Designing a minibinder against a Bdellovibrionales nucleotidyltransferase domain-containing protein

This site asks a binder to handle several kinds of chemistry at once: an acidic loop, a helix bearing aromatic rings, and a stretch where small hydrophobic side chains alternate with charges and backbone groups. Covering nonpolar surface is generally favorable, but burying a polar group without a partner is costly. All structures and effects on binding described here are computed, and none is measured.

The target is a nucleotidyltransferase domain-containing protein from Bdellovibrionales, possibly a single domain of it: MGLLRLSKNPVGFDPIVKAKGIVQSIPSKALIRSARIFGSAVSGNMTPDSDLDILLTFDNLNNLELVKNEIFYVIKVDIAIDWIFKIHDDYELNKDIGGVCFEAAHYGKDIL

The starting minibinder has 78 residues: SIDRAFDEIAAVFRRYGLREPRRSRLLVFHQQLIRPDGSLDPGVDIEEASRRMTRITRIPVSPEMAEEILAIFRRAAQ

Folding the sequences together gives this model.
Amino acid sequence: MGLLRLSKNPVGFDPIVKAKGIVQSIPSKALIRSARIFGSAVSGNMTPDSDLDILLTFDNLNNLELVKNEIFYVIKVDIAIDWIFKIHDDYELNKDIGGVCFEAAHYGKDIL
Amino acid sequence: SIDRAFDEIAAVFRRYGLREPRRSRLLVFHQQLIRPDGSLDPGVDIEEASRRMTRITRIPVSPEMAEEILAIFRRAAQ
């Protein structure tokens, strides 16, 4: 019973709020069709070594590549993030089947 | 592209017989220390880059490995 308290969130910030702020810092954020955070940030199992898991969807490849480049070369973040970029139709096709799209859709939260 | 760079860096780790770093960790290093032109922040020498790569990836990165990784980032920016 008491040992479960040792798994309490040790990171000292709200990962959902942090993720929303990071997404809002993306210059071309208006090109993001949807954004979901998932994984340990949502399940409550984060440690200081945990990444944020963020899935972004886009209407087309051009929008995806522009935002990916801004994430990789323009914004600065102080936390490790596992970014997943999908064309929205691919995400919709897979979100009820399995894999990372399923996890983001069913166990994630909207952060756009 | 940075995705190609991350694949090339993973191959460097494999050649040294090491585990592949998570892409999220390589991205943090890039975001914090690599300028838009692909060069290392001028206040950071190769020994410090090696130490930071080790700390960020949790995998030992020698200065020799760090030089290979930095060369990959420089090429990716061009």

Every replacement is in the binder. Each mutant is built on and compared with the template, the best design up to that point.

1. How does I2Q/R22N/S24N/H30W compare with the starting design? Prediction: It underperforms in silico, with no reliable binding pose. In the template, Ile2 and His30 touch target Phe72 and Tyr73, while Arg22 forms a salt bridge and Ser24 a hydrogen bond with target Asp51. Both the aromatic and acidic patches are affected, so no single replacement can be blamed.

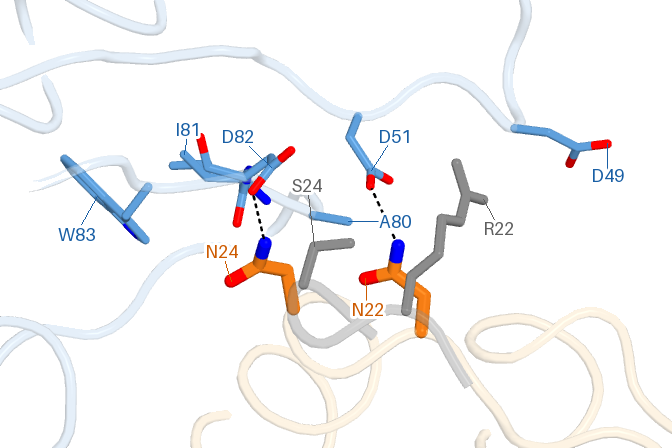
S24N and R22N near target Asp49, Asp51 and Ile81, with old side chains gray, new ones orange and target residues blue. Each close-up shows one of several predicted models, with close polar atoms joined by dashes; the description keeps to bonds found in a majority of the models.

2. What follows from F6L/Q31M/R58L/A76E? Prediction: A weaker binder is expected, and its placement is uncertain. Binder Gln31 had hydrogen-bonded to the backbone of target Ile71, and Arg58 had paired with target Asp49. Methionine and leucine side chains cannot reproduce those bonds, which may contribute. Phe6 and Ala76 had little target contact.

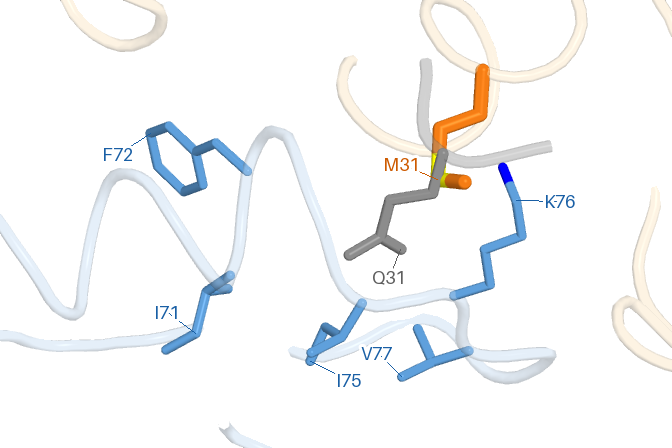
Q31M, laid onto the template's pose, near target Ile71, Phe72 and Lys76.

3. How does S24Q/R25L/V28N/Q32N, all in helix 2, fare? Prediction: The mutant underperforms in silico and cannot be placed confidently. Binder Ser24 and Arg25 had engaged target Asp51 and, with Val28, covered target Ala80. Losing a positive charge beside the acidic loop is one plausible cause among several.

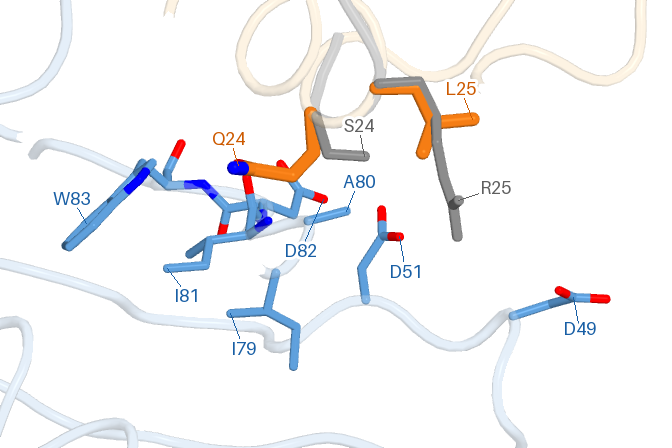
S24Q and R25L, laid onto the template's pose, near target Asp49, Asp51 and Ala80.

4. What does H30I do in helix 2? Prediction: It is expected to weaken binding, leaving no dependable pose. Binder His30 had hydrogen-bonded to the backbone of target Phe72 and rested against target Tyr73. Branched isoleucine has neither a polar side chain nor a flat ring, and may fit this aromatic patch poorly.

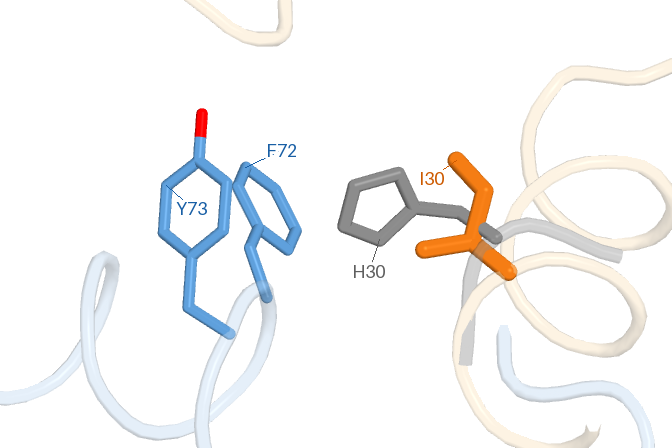
H30I beside target Phe72 and Tyr73.

5. Where does D3N/F6M/A76G stand? Prediction: It underperforms in silico, without a well-defined complex. Neutral asparagine cannot keep the salt bridge from binder Asp3 to target Lys68, and glycine may loosen helix 4. Their effects cannot be separated from that of Met6.

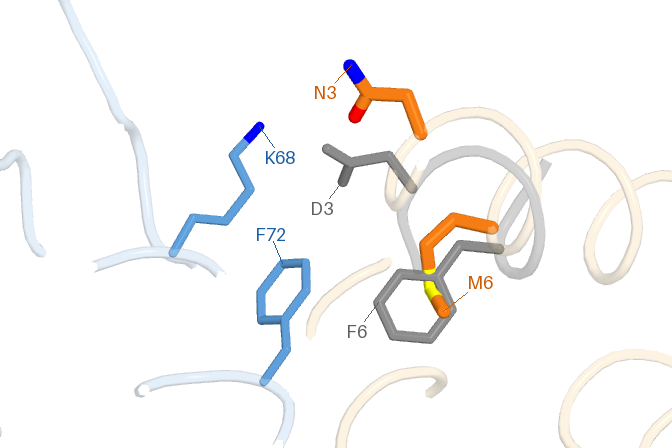
D3N and F6M, laid onto the template's pose, near target Lys68 and Phe72.

6. What is the effect of D3A/R25K/L27I/A76S? Prediction: This is expected to be a weaker binder, with an unresolved pose. The binder loses the charge that paired with target Lys68. Lys25 stays positive but offers fewer hydrogen-bond donors than the arginine that held target Asp49 and Asp51, and Ile27 reshapes a contact with target Phe72. Any of these could matter.

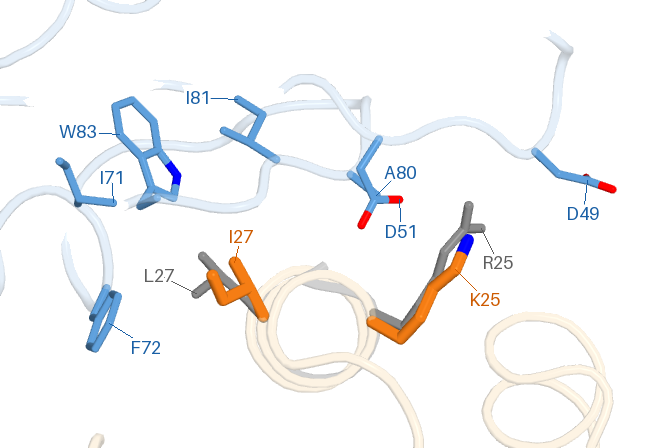
R25K and L27I, laid onto the template's pose, near target Asp49, Asp51 and Phe72.

7. How does F6Y/S24T/R25I/A76G perform? Prediction: It underperforms in silico, and no trustworthy pose emerges. Isoleucine cannot replace the salt bridge from binder Arg25 to target Asp51, while Thr24 keeps a hydroxyl but adds bulk next door. Arg25 looks important, although this evidence comes only from combined replacements.

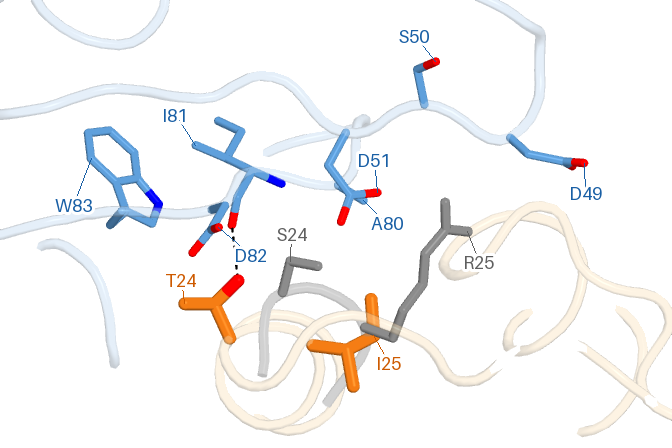
S24T and R25I near target Asp49, Asp51 and Ala80.

8. What happens with I2T/D3Q/V28A? Prediction: Weaker binding is expected, and the complex is poorly defined. Binder Ile2 had covered target Phe72 and Tyr73, and Val28 had covered target Ala80. Both shrink, and Gln3 lacks the charge to pair with target Lys68, so the losses may add up.

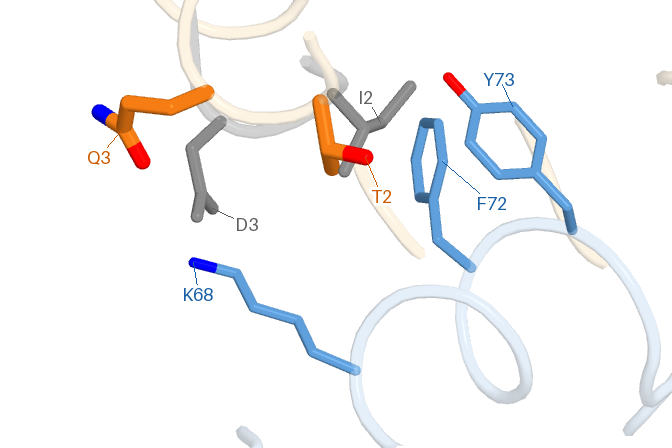
I2T and D3Q near target Lys68, Phe72 and Tyr73.

9. What does V28F do in helix 2? Prediction: It outperforms the template in silico by a wide margin. Binder Val28 reached only target Ala80, whereas Phe28 lies against target Val77, Asp78, Ile79 and Ala80. Binder Ser24 shifts its packing from target Ala80 and Ile81 to Asp82. The gain probably comes from covering more of the loop. This mutant becomes the template.

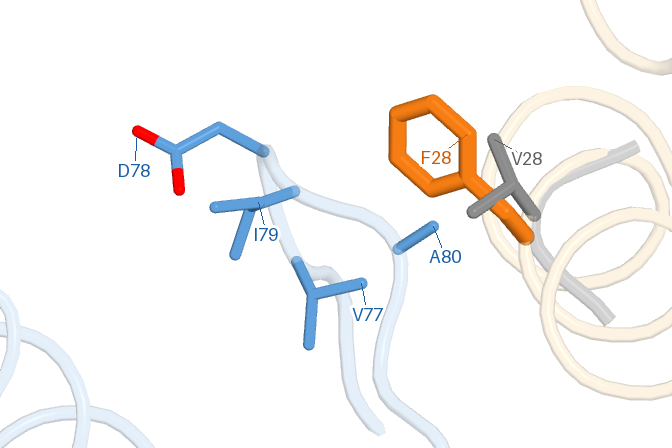
V28F beside target Val77, Asp78, Ile79 and Ala80.

10. How does Q31F, further along helix 2, compare? Prediction: It is expected to be a much weaker binder, with no credible pose. Binder Gln31 had hydrogen-bonded to the backbone of target Ile71, bonded through its own backbone to target Lys76, and touched target Val77. A rigid ring has no donor for Ile71 and may crowd the site.

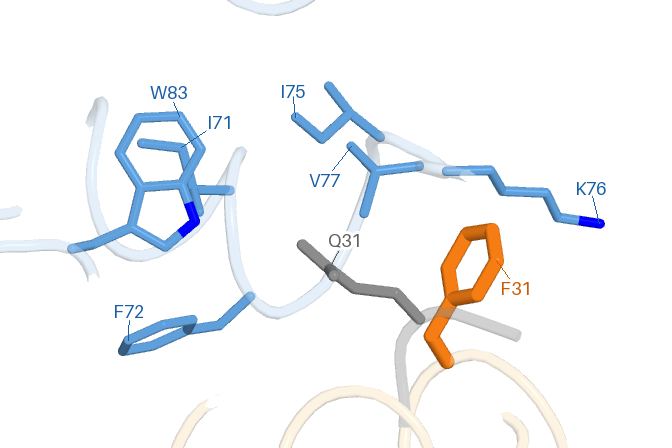
Q31F near target Ile71, Lys76 and Val77.

11. What results from F28N? Prediction: The mutant underperforms in silico. Binder Asn28 hydrogen-bonds to the backbone of target Val77 and Ile79, but its packing narrows to target Ile79 and Ala80. Binder Gln32 also loses a bond to the backbone of target Val77. Nonpolar coverage seems worth more here than the new hydrogen bonds.

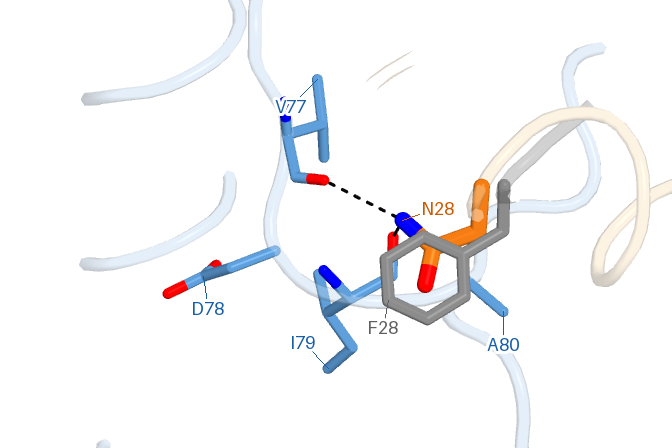
F28N beside target Val77, Asp78, Ile79 and Ala80.

12. How does I2M, in helix 1, fare? Prediction: A stronger binder is expected. Binder Met2 packs against target Phe72 and Tyr73 just as Ile2 did, so the contacts do not explain the gain. Flexible methionine may simply settle better against the rings. Met2 is carried forward.

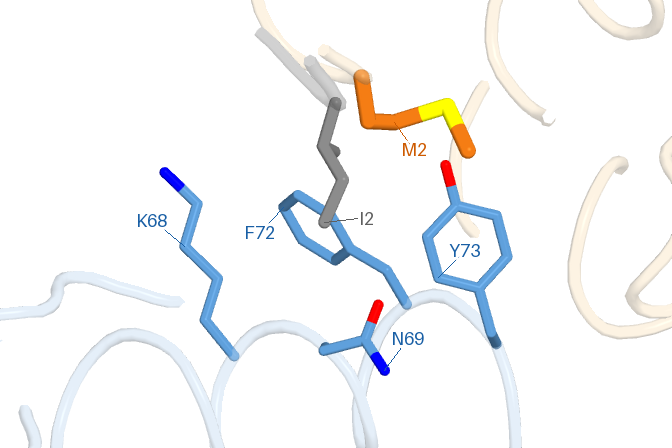
I2M near target Phe72 and Tyr73.

13. What is the effect of F28L/F29I/Q31K/Q32L in helix 2? Prediction: It outperforms in silico. Binder Lys31 hydrogen-bonds to the backbone of target Ile71, Phe72 and Ile75, where Gln31 reached only Ile71; an ammonium group suits such a cluster of carbonyls. Leu28 keeps the ring's contacts except target Val77, which Lys31 now touches. Leu32 trades a hydrogen bond to target Val77 for packing on Asp78, and position 29 still has no steady contact. The credit belongs to the set, and all four enter the template.

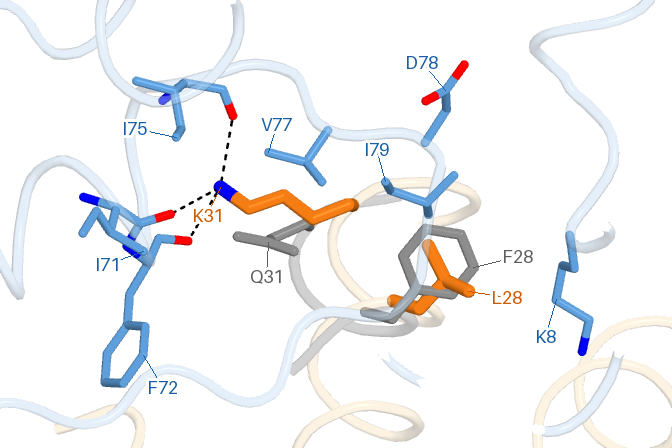
F28L and Q31K near target Ile71, Phe72, Ile75, Val77 and Ile79.

14. What follows from the reversion L32Q? Prediction: It is expected to be a weaker binder. Binder Leu32 lay against target Asp78, while Gln32 only grazes target Val77 and Asp78. Leucine's packing therefore appears useful in this template, even beside an acidic residue.

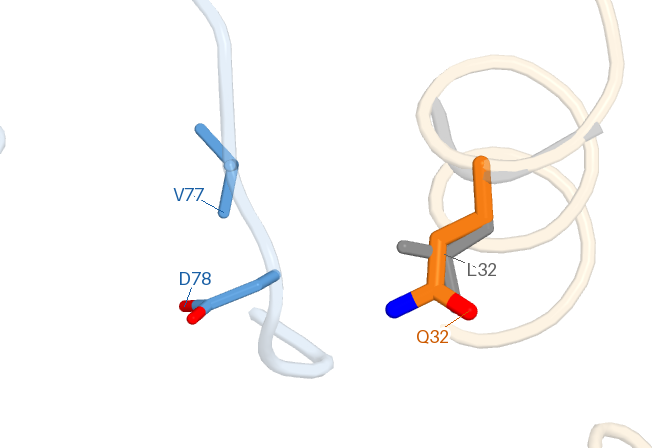
L32Q near target Val77 and Asp78.

15. What does R58K do in a binder loop? Prediction: It performs about the same in silico. The salt bridge from binder Arg58 to target Asp49 gives way to simple packing by Lys58. That bridge seems dispensable, at least while a positive charge stays nearby. The template keeps Arg58.

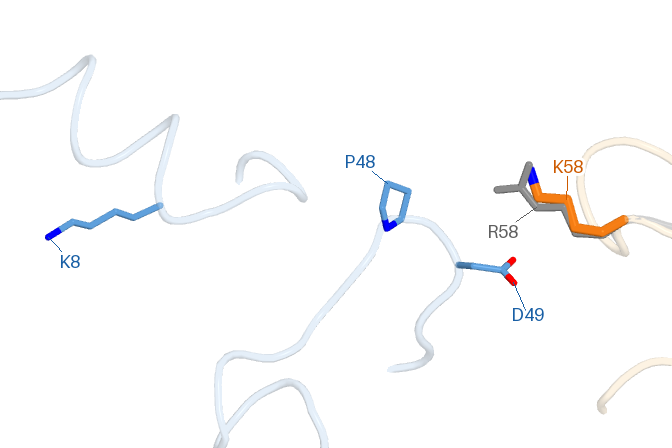
R58K near target Pro48 and Asp49.

16. How does M2Y/S24D/A76V compare? Prediction: It underperforms badly in silico, and its position on the target is unsettled. Binder Ser24 had hydrogen-bonded to target Asp51 and touched Asp82, so an aspartate there would probably be repelled. Tyr2 and Val76 also add bulk near target Tyr73, leaving the cause open.

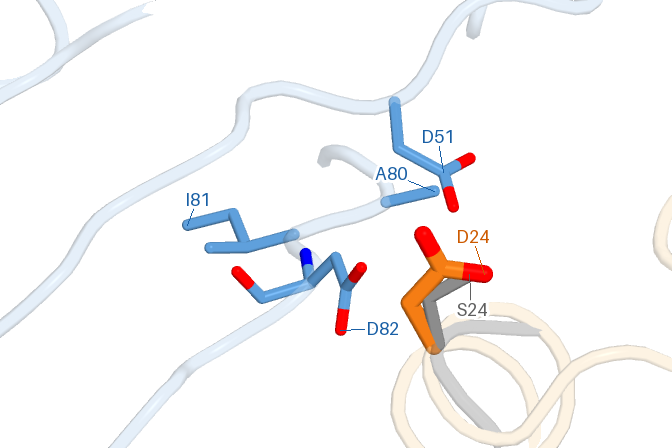
S24D, laid onto the template's pose, near target Asp51, Ile81 and Asp82.

17. Where does F6M/A10R/H30F stand? Prediction: This mutant is expected to be a stronger binder. Binder His30 only brushes the target's rings in this template, whereas Phe30 packs against target Tyr73. Met6 touches target Phe72 less than Phe6 did, and position 10 has no steady contact before or after. Binder Arg25 gains a bond to the backbone of target Ser50, and Lys31 gains packing on target Phe72. Ring-to-ring contact is a plausible contributor, though it is not isolated. All three are kept.

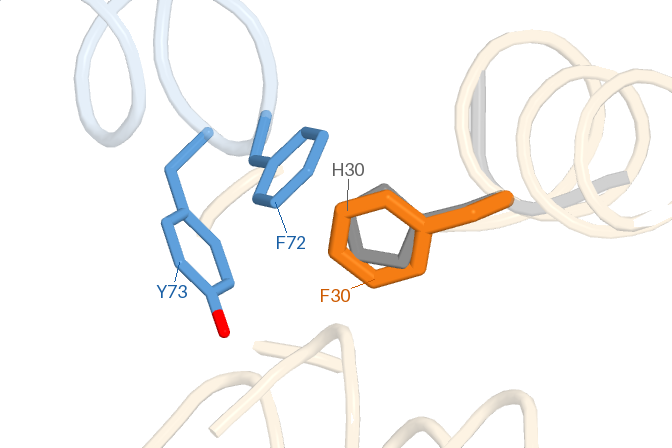
H30F beside target Phe72 and Tyr73.

18. What does S24N do alone? Prediction: It is expected to be a far weaker binder. Binder Asn24 keeps serine's hydrogen bond to target Asp51 and its packing on Ile81, but loses target Ala80. Binder Arg25 also loses its bond to the backbone of target Ser50. These changes look modest for so large a drop, but the amide may be too bulky here.

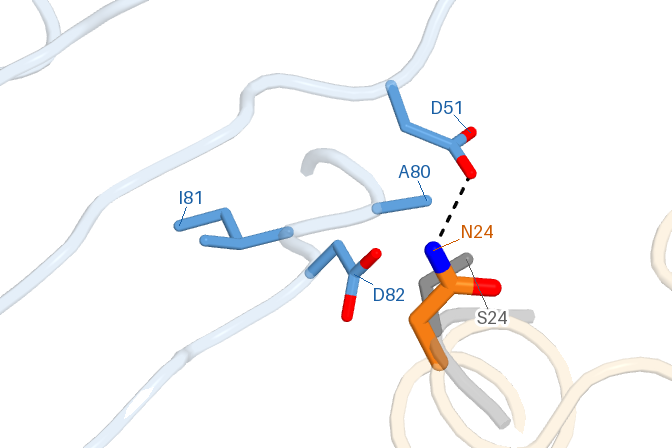
S24N near target Asp51, Ala80 and Ile81.

The best design overall is mutant 17, which carries I2M/F6M/A10R/V28L/F29I/H30F/Q31K/Q32L relative to the start. It has a confidently modelled interface and is expected to be a much stronger binder than the starting design.

Its sequence is: SMDRAMDEIRAVFRRYGLREPRRSRLLLIFKLLIRPDGSLDPGVDIEEASRRMTRITRIPVSPEMAEEILAIFRRAAQ

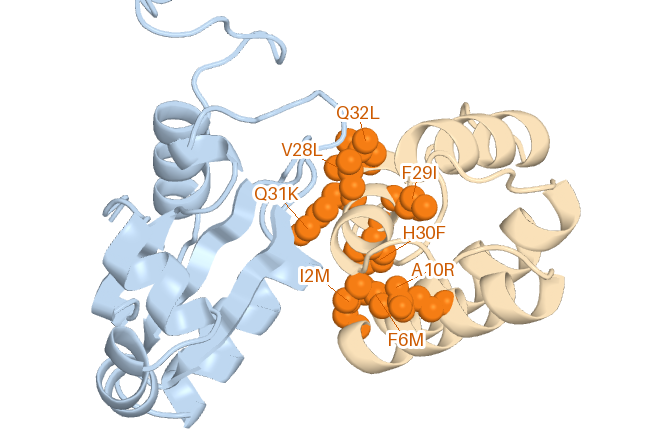
The final complex, with the target pale blue, the binder pale orange and side chains that differ from the start as orange spheres.

The predictions favor an interface carried mainly by binder helix 2. Against the target loop from Val77 to Ala80, they favor a sizeable hydrophobic side chain at binder position 28, phenylalanine or leucine, and leucine at 32. Position 31 suits a flexible hydrogen-bond donor, such as lysine, facing the target's backbone carbonyls. Target Phe72 and Tyr73 are best covered by binder Met2, Leu27 and Phe30, though only Met2 was tested alone.

At the target's acidic loop, the predictions favor small Ser24 with Arg22 and Arg25 beside it, while position 58 accepts arginine or lysine. Binder Asp3 pairs with target Lys68. Support for keeping Asp3, Arg22 and Arg25 comes only from their contacts and from combined replacements. The clearest choices to avoid are asparagine at 24 or 28, isoleucine at 30, phenylalanine at 31 and a return to glutamine at 32, and a negative charge at 24 is also suspect.